User: The target is bacterial FabZ, the 3-hydroxyacyl-[acyl-carrier-protein] dehydratase: MLDVKQIQKLLPHRYPFLLVDRVLEVTADSITAIKNVTVNEEFFNGHFPNQPIMPGVLQIEALAQVAGIYALSQPAAPQDVTTLFAGVDGVKWKKPVLPGDQLKLTVKIVKMRNPLIICQGTASVNEETVCEVAEMKMMILKQP

The starting nanobody is: EVQLVESGGGLVQAGGSLRLSCVASGITLGDYYMAWYRQPPGNERDWVATIFMSATFYADSVKGRFTVSRDNAKNTLYLQMNSLEPEDTATYYCWDRFNGIWGQGTLVTVSS

Co-folded model of the target and the binder:
Amino acid sequence: MLDVKQIQKLLPHRYPFLLVDRVLEVTADSITAIKNVTVNEEFFNGHFPNQPIMPGVLQIEALAQVAGIYALSQPAAPQDVTTLFAGVDGVKWKKPVLPGDQLKLTVKIVKMRNPLIICQGTASVNEETVCEVAEMKMMILKQP
Amino acid sequence: EVQLVESGGGLVQAGGSLRLSCVASGITLGDYYMAWYRQPPGNERDWVATIFMSATFYADSVKGRFTVSRDNAKNTLYLQMNSLEPEDTATYYCWDRFNGIWGQGTLVTVSS
Repeated sequence: MLDVKQIQKLLPHRYPFLLVDRVLEVTADSITAIKNVTVNEEFFNGHFPNQPIMPGVLQIEALAQVAGIYALSQPAAPQDVTTLFAGVDGVKWKKPVLPGDQLKLTVKIVKMRNPLIICQGTASVNEETVCEVAEMKMMILKQP
Repeated sequence: EVQLVESGGGLVQAGGSLRLSCVASGITLGDYYMAWYRQPPGNERDWVATIFMSATFYADSVKGRFTVSRDNAKNTLYLQMNSLEPEDTATYYCWDRFNGIWGQGTLVTVSS
């Protein structure tokens, strides 16, 4: 299990945009992580007043950060790099994500050839899918 | 102080086997990112194998012959090297990515 200090050695993201609390498992072609969605999340201030619902786009971002941990941990990964979206396809949101939910974030690596990463993502709460992403394309870029 | 100490190197004939050990002190290895590298005489240090949680990765030159593993109870990383070739001759190092620590190395010499 990776803690947040170790995640921060792999990803450049920081508060309030770091959306991965723990990495639970890494296999040859997958990574599983969690995010605890709390009442204290910054995005609930505006989304929505009197009805806190995690924005669906931030669920995609959380999955992308999990993919980034896998990519930037690879033995051949360049130093001082980050990942950016190049495309996202086939997104479905099945249930709202609320304060008190724990997201289980699972990313399956389809293809990875520097600088390109193609993967699939699933977010679930209590074993029920809340978000699916059929394809995420990301590019590795050198940090300035 | 944090240290990684490799052992198990030596002289072996081609086709033989060795098991390298990397014992950690001052830290707990855990389930994080550990790797083996090797430096052939007169050459740069090359990546050999990585273990990261449940995943293992290997350089093409050693795939099928070498196996990386760890024993967290003994705080020890292993490299099992089978079917050794003269081209495997090098000083072998273990590496902890998250702490940025290298071991001192252990020399493996494979004679034909």

Where do they meet?

Expert: The site includes the target's Met1 and Leu2, helical residues Gln6, Lys9 and Leu10, the strand from Val23 to Thr27, and a helix and loop spanning Tyr70 to Pro75. Numbering is sequential along each chain, without an antibody scheme. All structures and binding effects here are computed predictions, not measurements. Each trial is compared with the template, the best design so far.

User: What happens with Met53 to Leu? This CDR2 methionine lies along the target's Val23 through Val26.

Expert: The calculation disfavors it, and the template stays. No reliable binding pose emerges, perhaps because branched leucine cannot follow the strand as flexible methionine does.

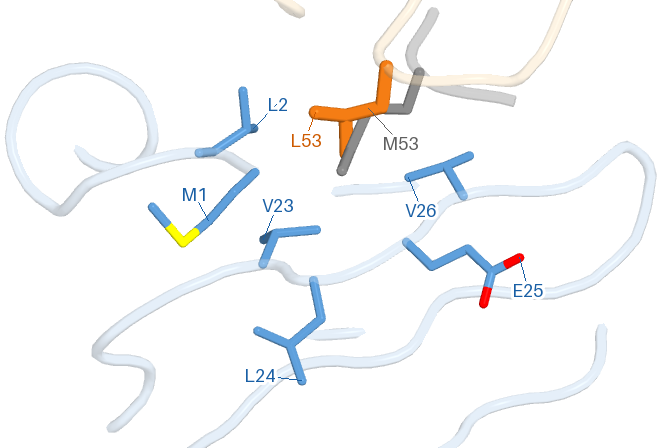
Met53 to Leu near the target's Met1, Leu2 and Val23 through Val26, with the old side chain gray, the new one orange and target residues blue. The close-ups each come from a single predicted structure, whose polar contacts are dashed; only those that persist from model to model count as bonds in the text.

User: And Thr50 to Leu, also in CDR2? The threonine rests against the target's Pro75.

Expert: The calculation is indifferent, so Thr50 remains. Leucine touches the same proline, while the binder's Met53 reaches the target's Leu2 and its Ser54 gains a hydrogen bond to the Val26 backbone. Extra hydrophobic bulk here apparently adds little.

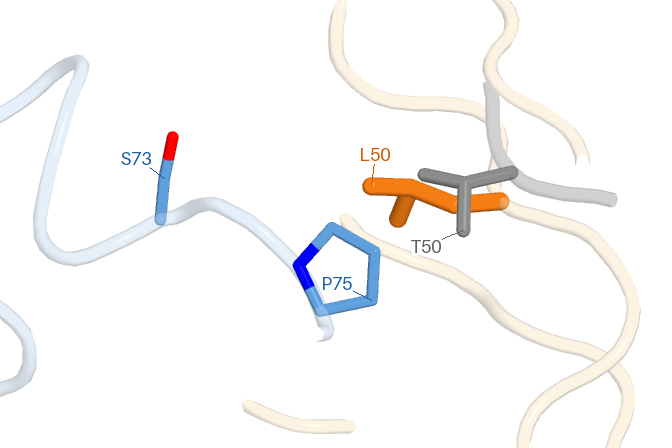
Thr50 to Leu beside the target's Ser73 and Pro75.

User: In CDR1, Tyr32 packs against the target's Gln6 and hydrogen-bonds to it. How does Tyr32 to Lys fare?

Expert: It is disfavored and dropped. The complex cannot be placed confidently. A long, positively charged side chain may be unwelcome near a helix that carries the target's Lys9.

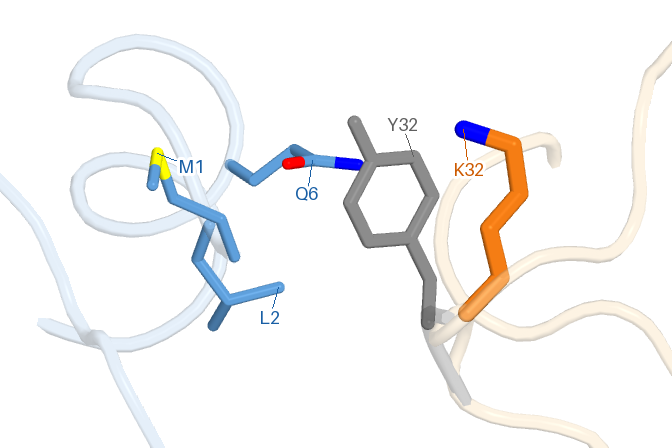
Tyr32 to Lys near the target's Met1, Leu2 and Gln6.

User: What about Phe52 to Tyr? This CDR2 ring sits among the target's Leu2, Val26 and Ser73.

Expert: That mutation is strongly disfavored by the calculation, so Phe52 stays. There is no dependable pose to inspect, but the added hydroxyl probably lacks room or a polar partner in this largely hydrophobic spot.

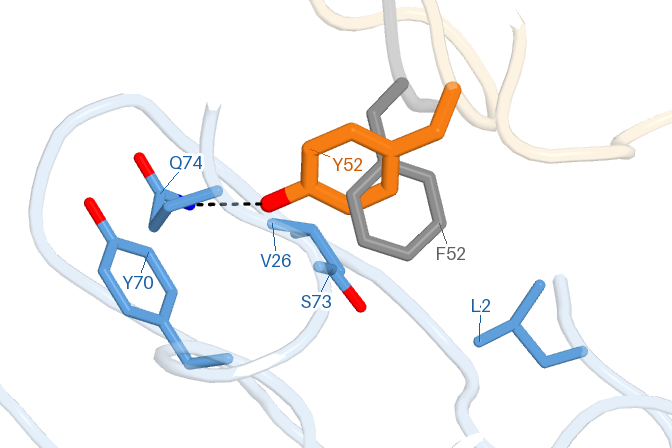
Phe52 to Tyr with the target's Leu2, Val26, Tyr70, Ser73 and Gln74.

User: Phe57, in CDR2, leans on the target's Gln74 and Pro75. What does Phe57 to Trp do?

Expert: The calculation strongly favors it, and it enters the template. Tryptophan keeps both contacts, reaches the target's Tyr70 and hydrogen-bonds to Gln74. The binder's Met53 also picks up the target's Met1. The indole likely suits this patch by offering both a broader face and a hydrogen-bond donor.

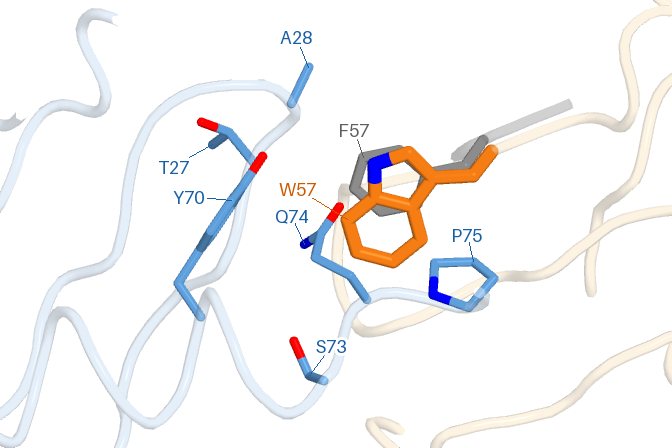
Phe57 to Trp with the target's Thr27, Ala28, Tyr70, Ser73, Gln74 and Pro75.

User: With Trp57 present, Met53 touches the target's Met1 and Val23 through Val26. How does Met53 to Leu fare here?

Expert: It is disfavored, and methionine is kept. Leucine touches only Glu25 and Val26, suggesting that it lacks the reach to cover the rest of the patch.

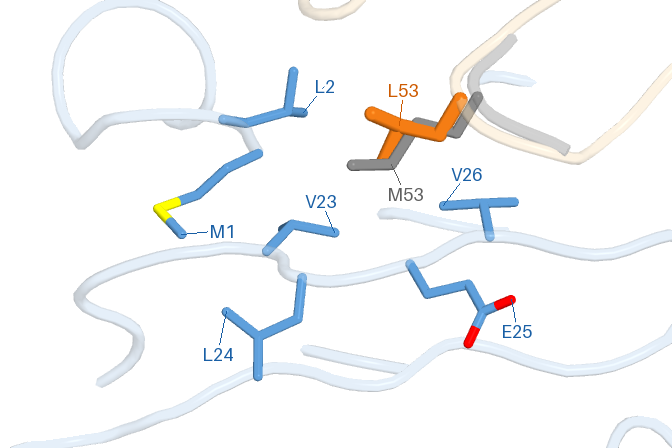
Met53 to Leu on the Trp57 template, near the target's Met1, Leu2 and Val23 through Val26.

User: What about Tyr33 to His in CDR1? The tyrosine contacts the target's Ser73 and hydrogen-bonds to its backbone.

Expert: The prediction barely moves, so Tyr33 stays. Histidine preserves both interactions, which suggests that either polar ring can do this job.

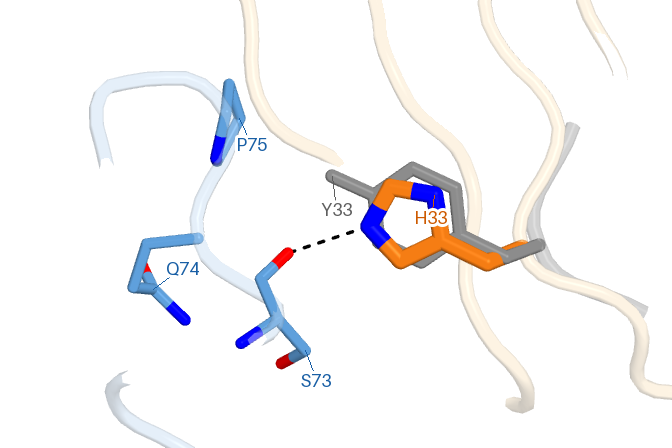
Tyr33 to His beside the target's Ser73, Gln74 and Pro75.

User: Asp31, also in CDR1, hydrogen-bonds to the backbone of the target's Met1. And Asp31 to Glu?

Expert: It is neither favored nor disfavored, and is not adopted. Glutamate makes the same bond, although the binder's Ser54 loses one to the target's Glu25. The chain end may be mobile enough to accommodate either length.

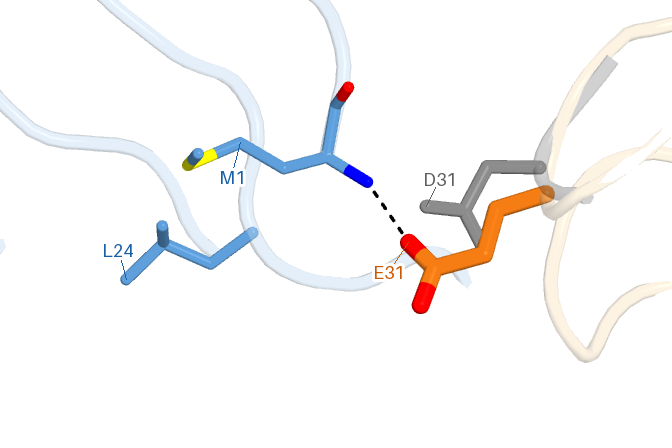
Asp31 to Glu near the target's Met1 and Leu24.

User: Ala55 in CDR2 forms a backbone-to-backbone hydrogen bond with the target's Val26 and nestles against Val26 and Thr27. What comes of Ala55 to Leu?

Expert: It is heavily disfavored by the calculation, leaving the template unchanged. No convincing pose is found. Where two backbones approach this closely, a bulky side chain probably pushes them apart.

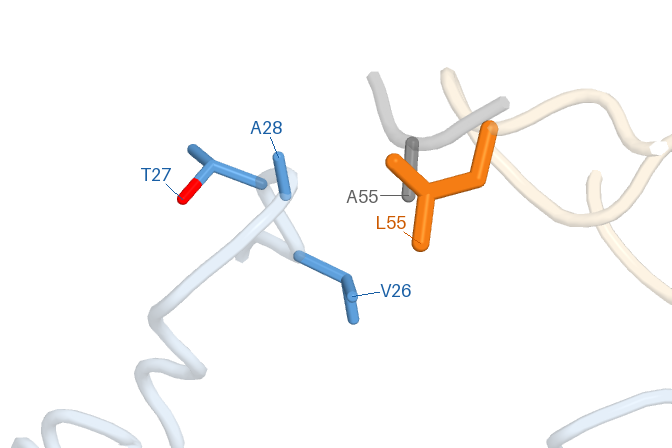
Ala55 to Leu beside the target's Val26, Thr27 and Ala28.

User: In CDR3, Phe98 packs against the target's Leu2, Gln6, Lys9 and Leu10, and its backbone hydrogen-bonds to Lys9. What about Phe98 to Tyr?

Expert: The calculation disfavors it by a wide margin, so Phe98 remains. Tyrosine keeps Gln6 and Lys9 but loses both leucines. The binder's Tyr32 now touches Leu10, while Tyr33 loses its hydrogen bond to the target's Ser73, and Ser54 loses its bonds to Glu25 and Val26. The hydroxyl may pull the ring off the leucines and shift the whole binder.

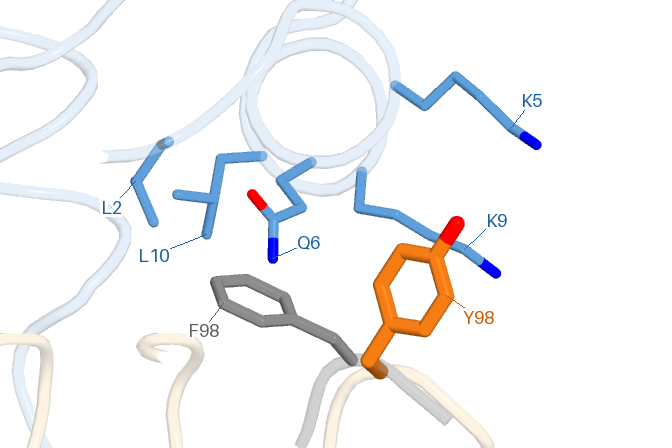
Phe98 to Tyr with the target's Leu2, Lys5, Gln6, Lys9 and Leu10.

User: How about Met53 to Trp, replacing the methionine that spans the target's Met1 and Val23 through Val26?

Expert: It is strongly disfavored and discarded, with no trustworthy pose. Taken with leucine, this suggests that the position needs a slender, flexible chain, and that hydrophobicity alone is not enough.

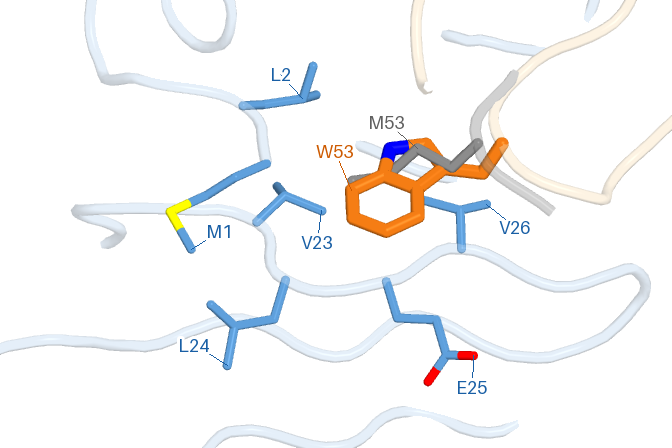
Met53 to Trp near the target's Met1, Leu2 and Val23 through Val26.

User: Ser54 in CDR2 hydrogen-bonds to the target's Glu25, touches Thr27 and pairs its backbone with that of Val26. What does Ser54 to Lys do?

Expert: This mutation is favored by the calculation and joins Trp57 in the template. Lysine retains the backbone bond and the Thr27 contact, lies against Glu25 and forms a salt bridge with it. Complementing that negative charge is the likely benefit.

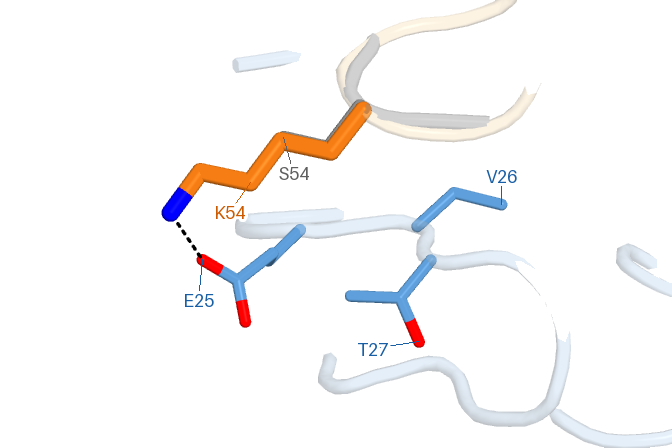
Ser54 to Lys beside the target's Glu25, Val26 and Thr27.

User: In this template, Tyr32 only grazes the target's Gln6. What about Tyr32 to Ser?

Expert: The calculation favors it, so Ser32 is carried forward. Serine makes no lasting target contact. The binder's Phe52 gains the target's Leu10, while its Arg97 loses a hydrogen bond to the Ser73 backbone. These contacts do not fully explain the result. A small residue may let the binder settle in a way that tyrosine and lysine do not, though lysine was tried on an earlier template.

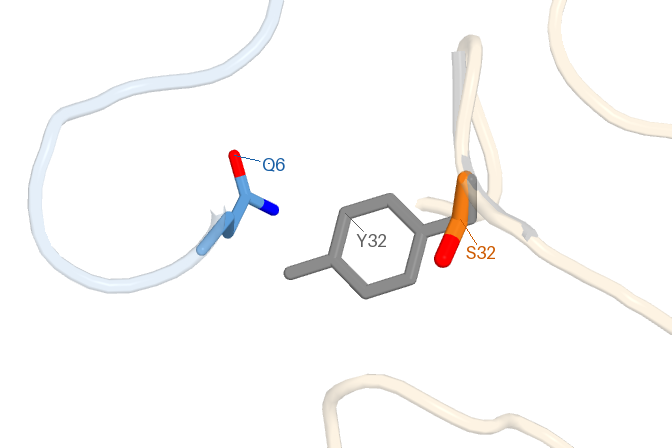
Tyr32 to Ser near the target's Gln6.

User: And Asp31 to Asn? The aspartate still hydrogen-bonds to the backbone of the target's Met1.

Expert: The calculation shows no real preference, and Asp31 stays. Asparagine loses the bond and merely brushes Met1 and Leu2. Since glutamate is also neutral, neither the exact length nor the charge seems critical here.

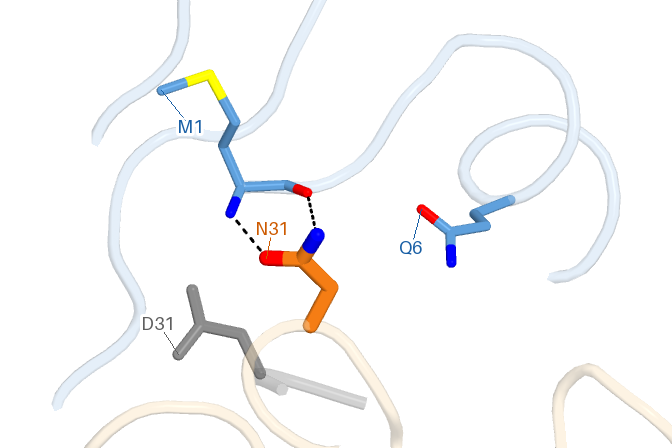
Asp31 to Asn near the target's Met1 and Gln6.

User: Met53 now touches the target's Leu2 as well as Met1 and Val23 through Val26. What does Met53 to Leu do on this template?

Expert: Again the calculation disfavors it, and Met53 is retained. Leucine reaches only Glu25 and Val26, and the binder's Lys54 loses contact with the target's Thr27. The same result on different templates points to a poor local fit.

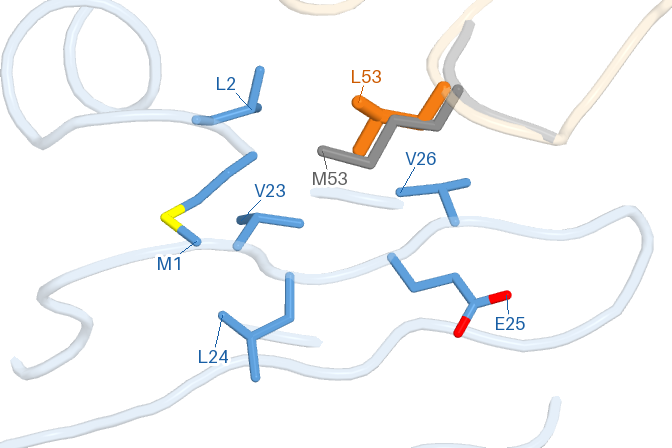
Met53 to Leu on the Ser32, Lys54 and Trp57 template, near the target's Met1, Leu2 and Val23 through Val26.

User: Phe52 sits among the target's Leu2, Leu10, Val26 and Ser73. What happens with Phe52 to Pro?

Expert: It is sharply disfavored, so the template stands. No credible pose results. Proline removes the ring that fills this spot and may distort CDR2. Together with tyrosine, it suggests a need for a large, wholly nonpolar side chain.

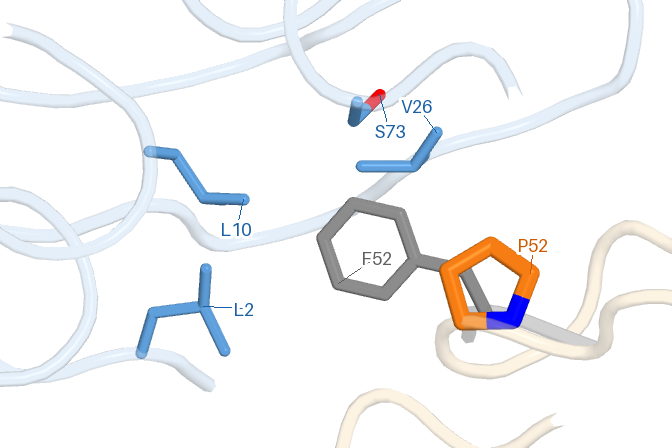
Phe52 to Pro, overlaid on the template's pose, with the target's Leu2, Leu10, Val26 and Ser73.

User: Which design is best overall?

Expert: The one combining Phe57 to Trp, Ser54 to Lys and Tyr32 to Ser. The calculation strongly favors it over the start, and its interface is predicted with confidence: EVQLVESGGGLVQAGGSLRLSCVASGITLGDSYMAWYRQPPGNERDWVATIFMKATWYADSVKGRFTVSRDNAKNTLYLQMNSLEPEDTATYYCWDRFNGIWGQGTLVTVSS

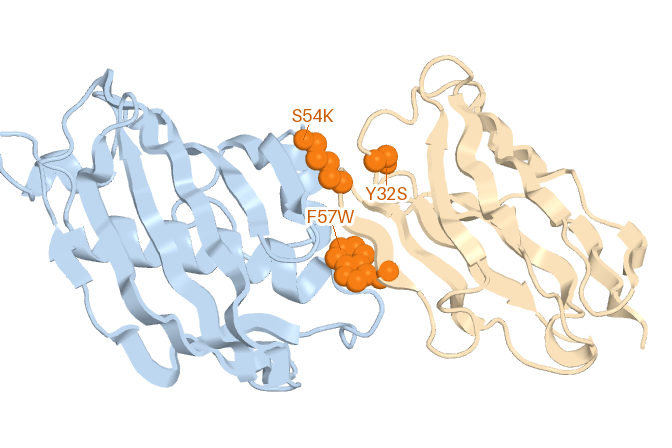
The final complex, with the target pale blue, the binder pale orange and the side chains that differ from the start as orange spheres.

User: So what does this target want from a binder?

Expert: The predictions favor a hydrophobic core, with the binder's Phe52 and Phe98 against the target's Leu2 and Leu10, and a flexible Met53 spanning the target's N-terminus and nearby strand. Along that strand, they favor backbone hydrogen bonds from binder positions 54 and 55 to the target's Val26, with lysine at 54 facing Glu25 and a small residue at 55. At 57 they prefer tryptophan, which covers the target's Tyr70, Gln74 and Pro75 and supplies a hydrogen bond. Serine is preferred at 32, while 31, 33 and 50 tolerate the substitutions tried.

The predictions argue against adding a hydroxyl to either core phenylalanine, and against proline at 52, leucine or tryptophan at 53, bulk at 55 and lysine at 32.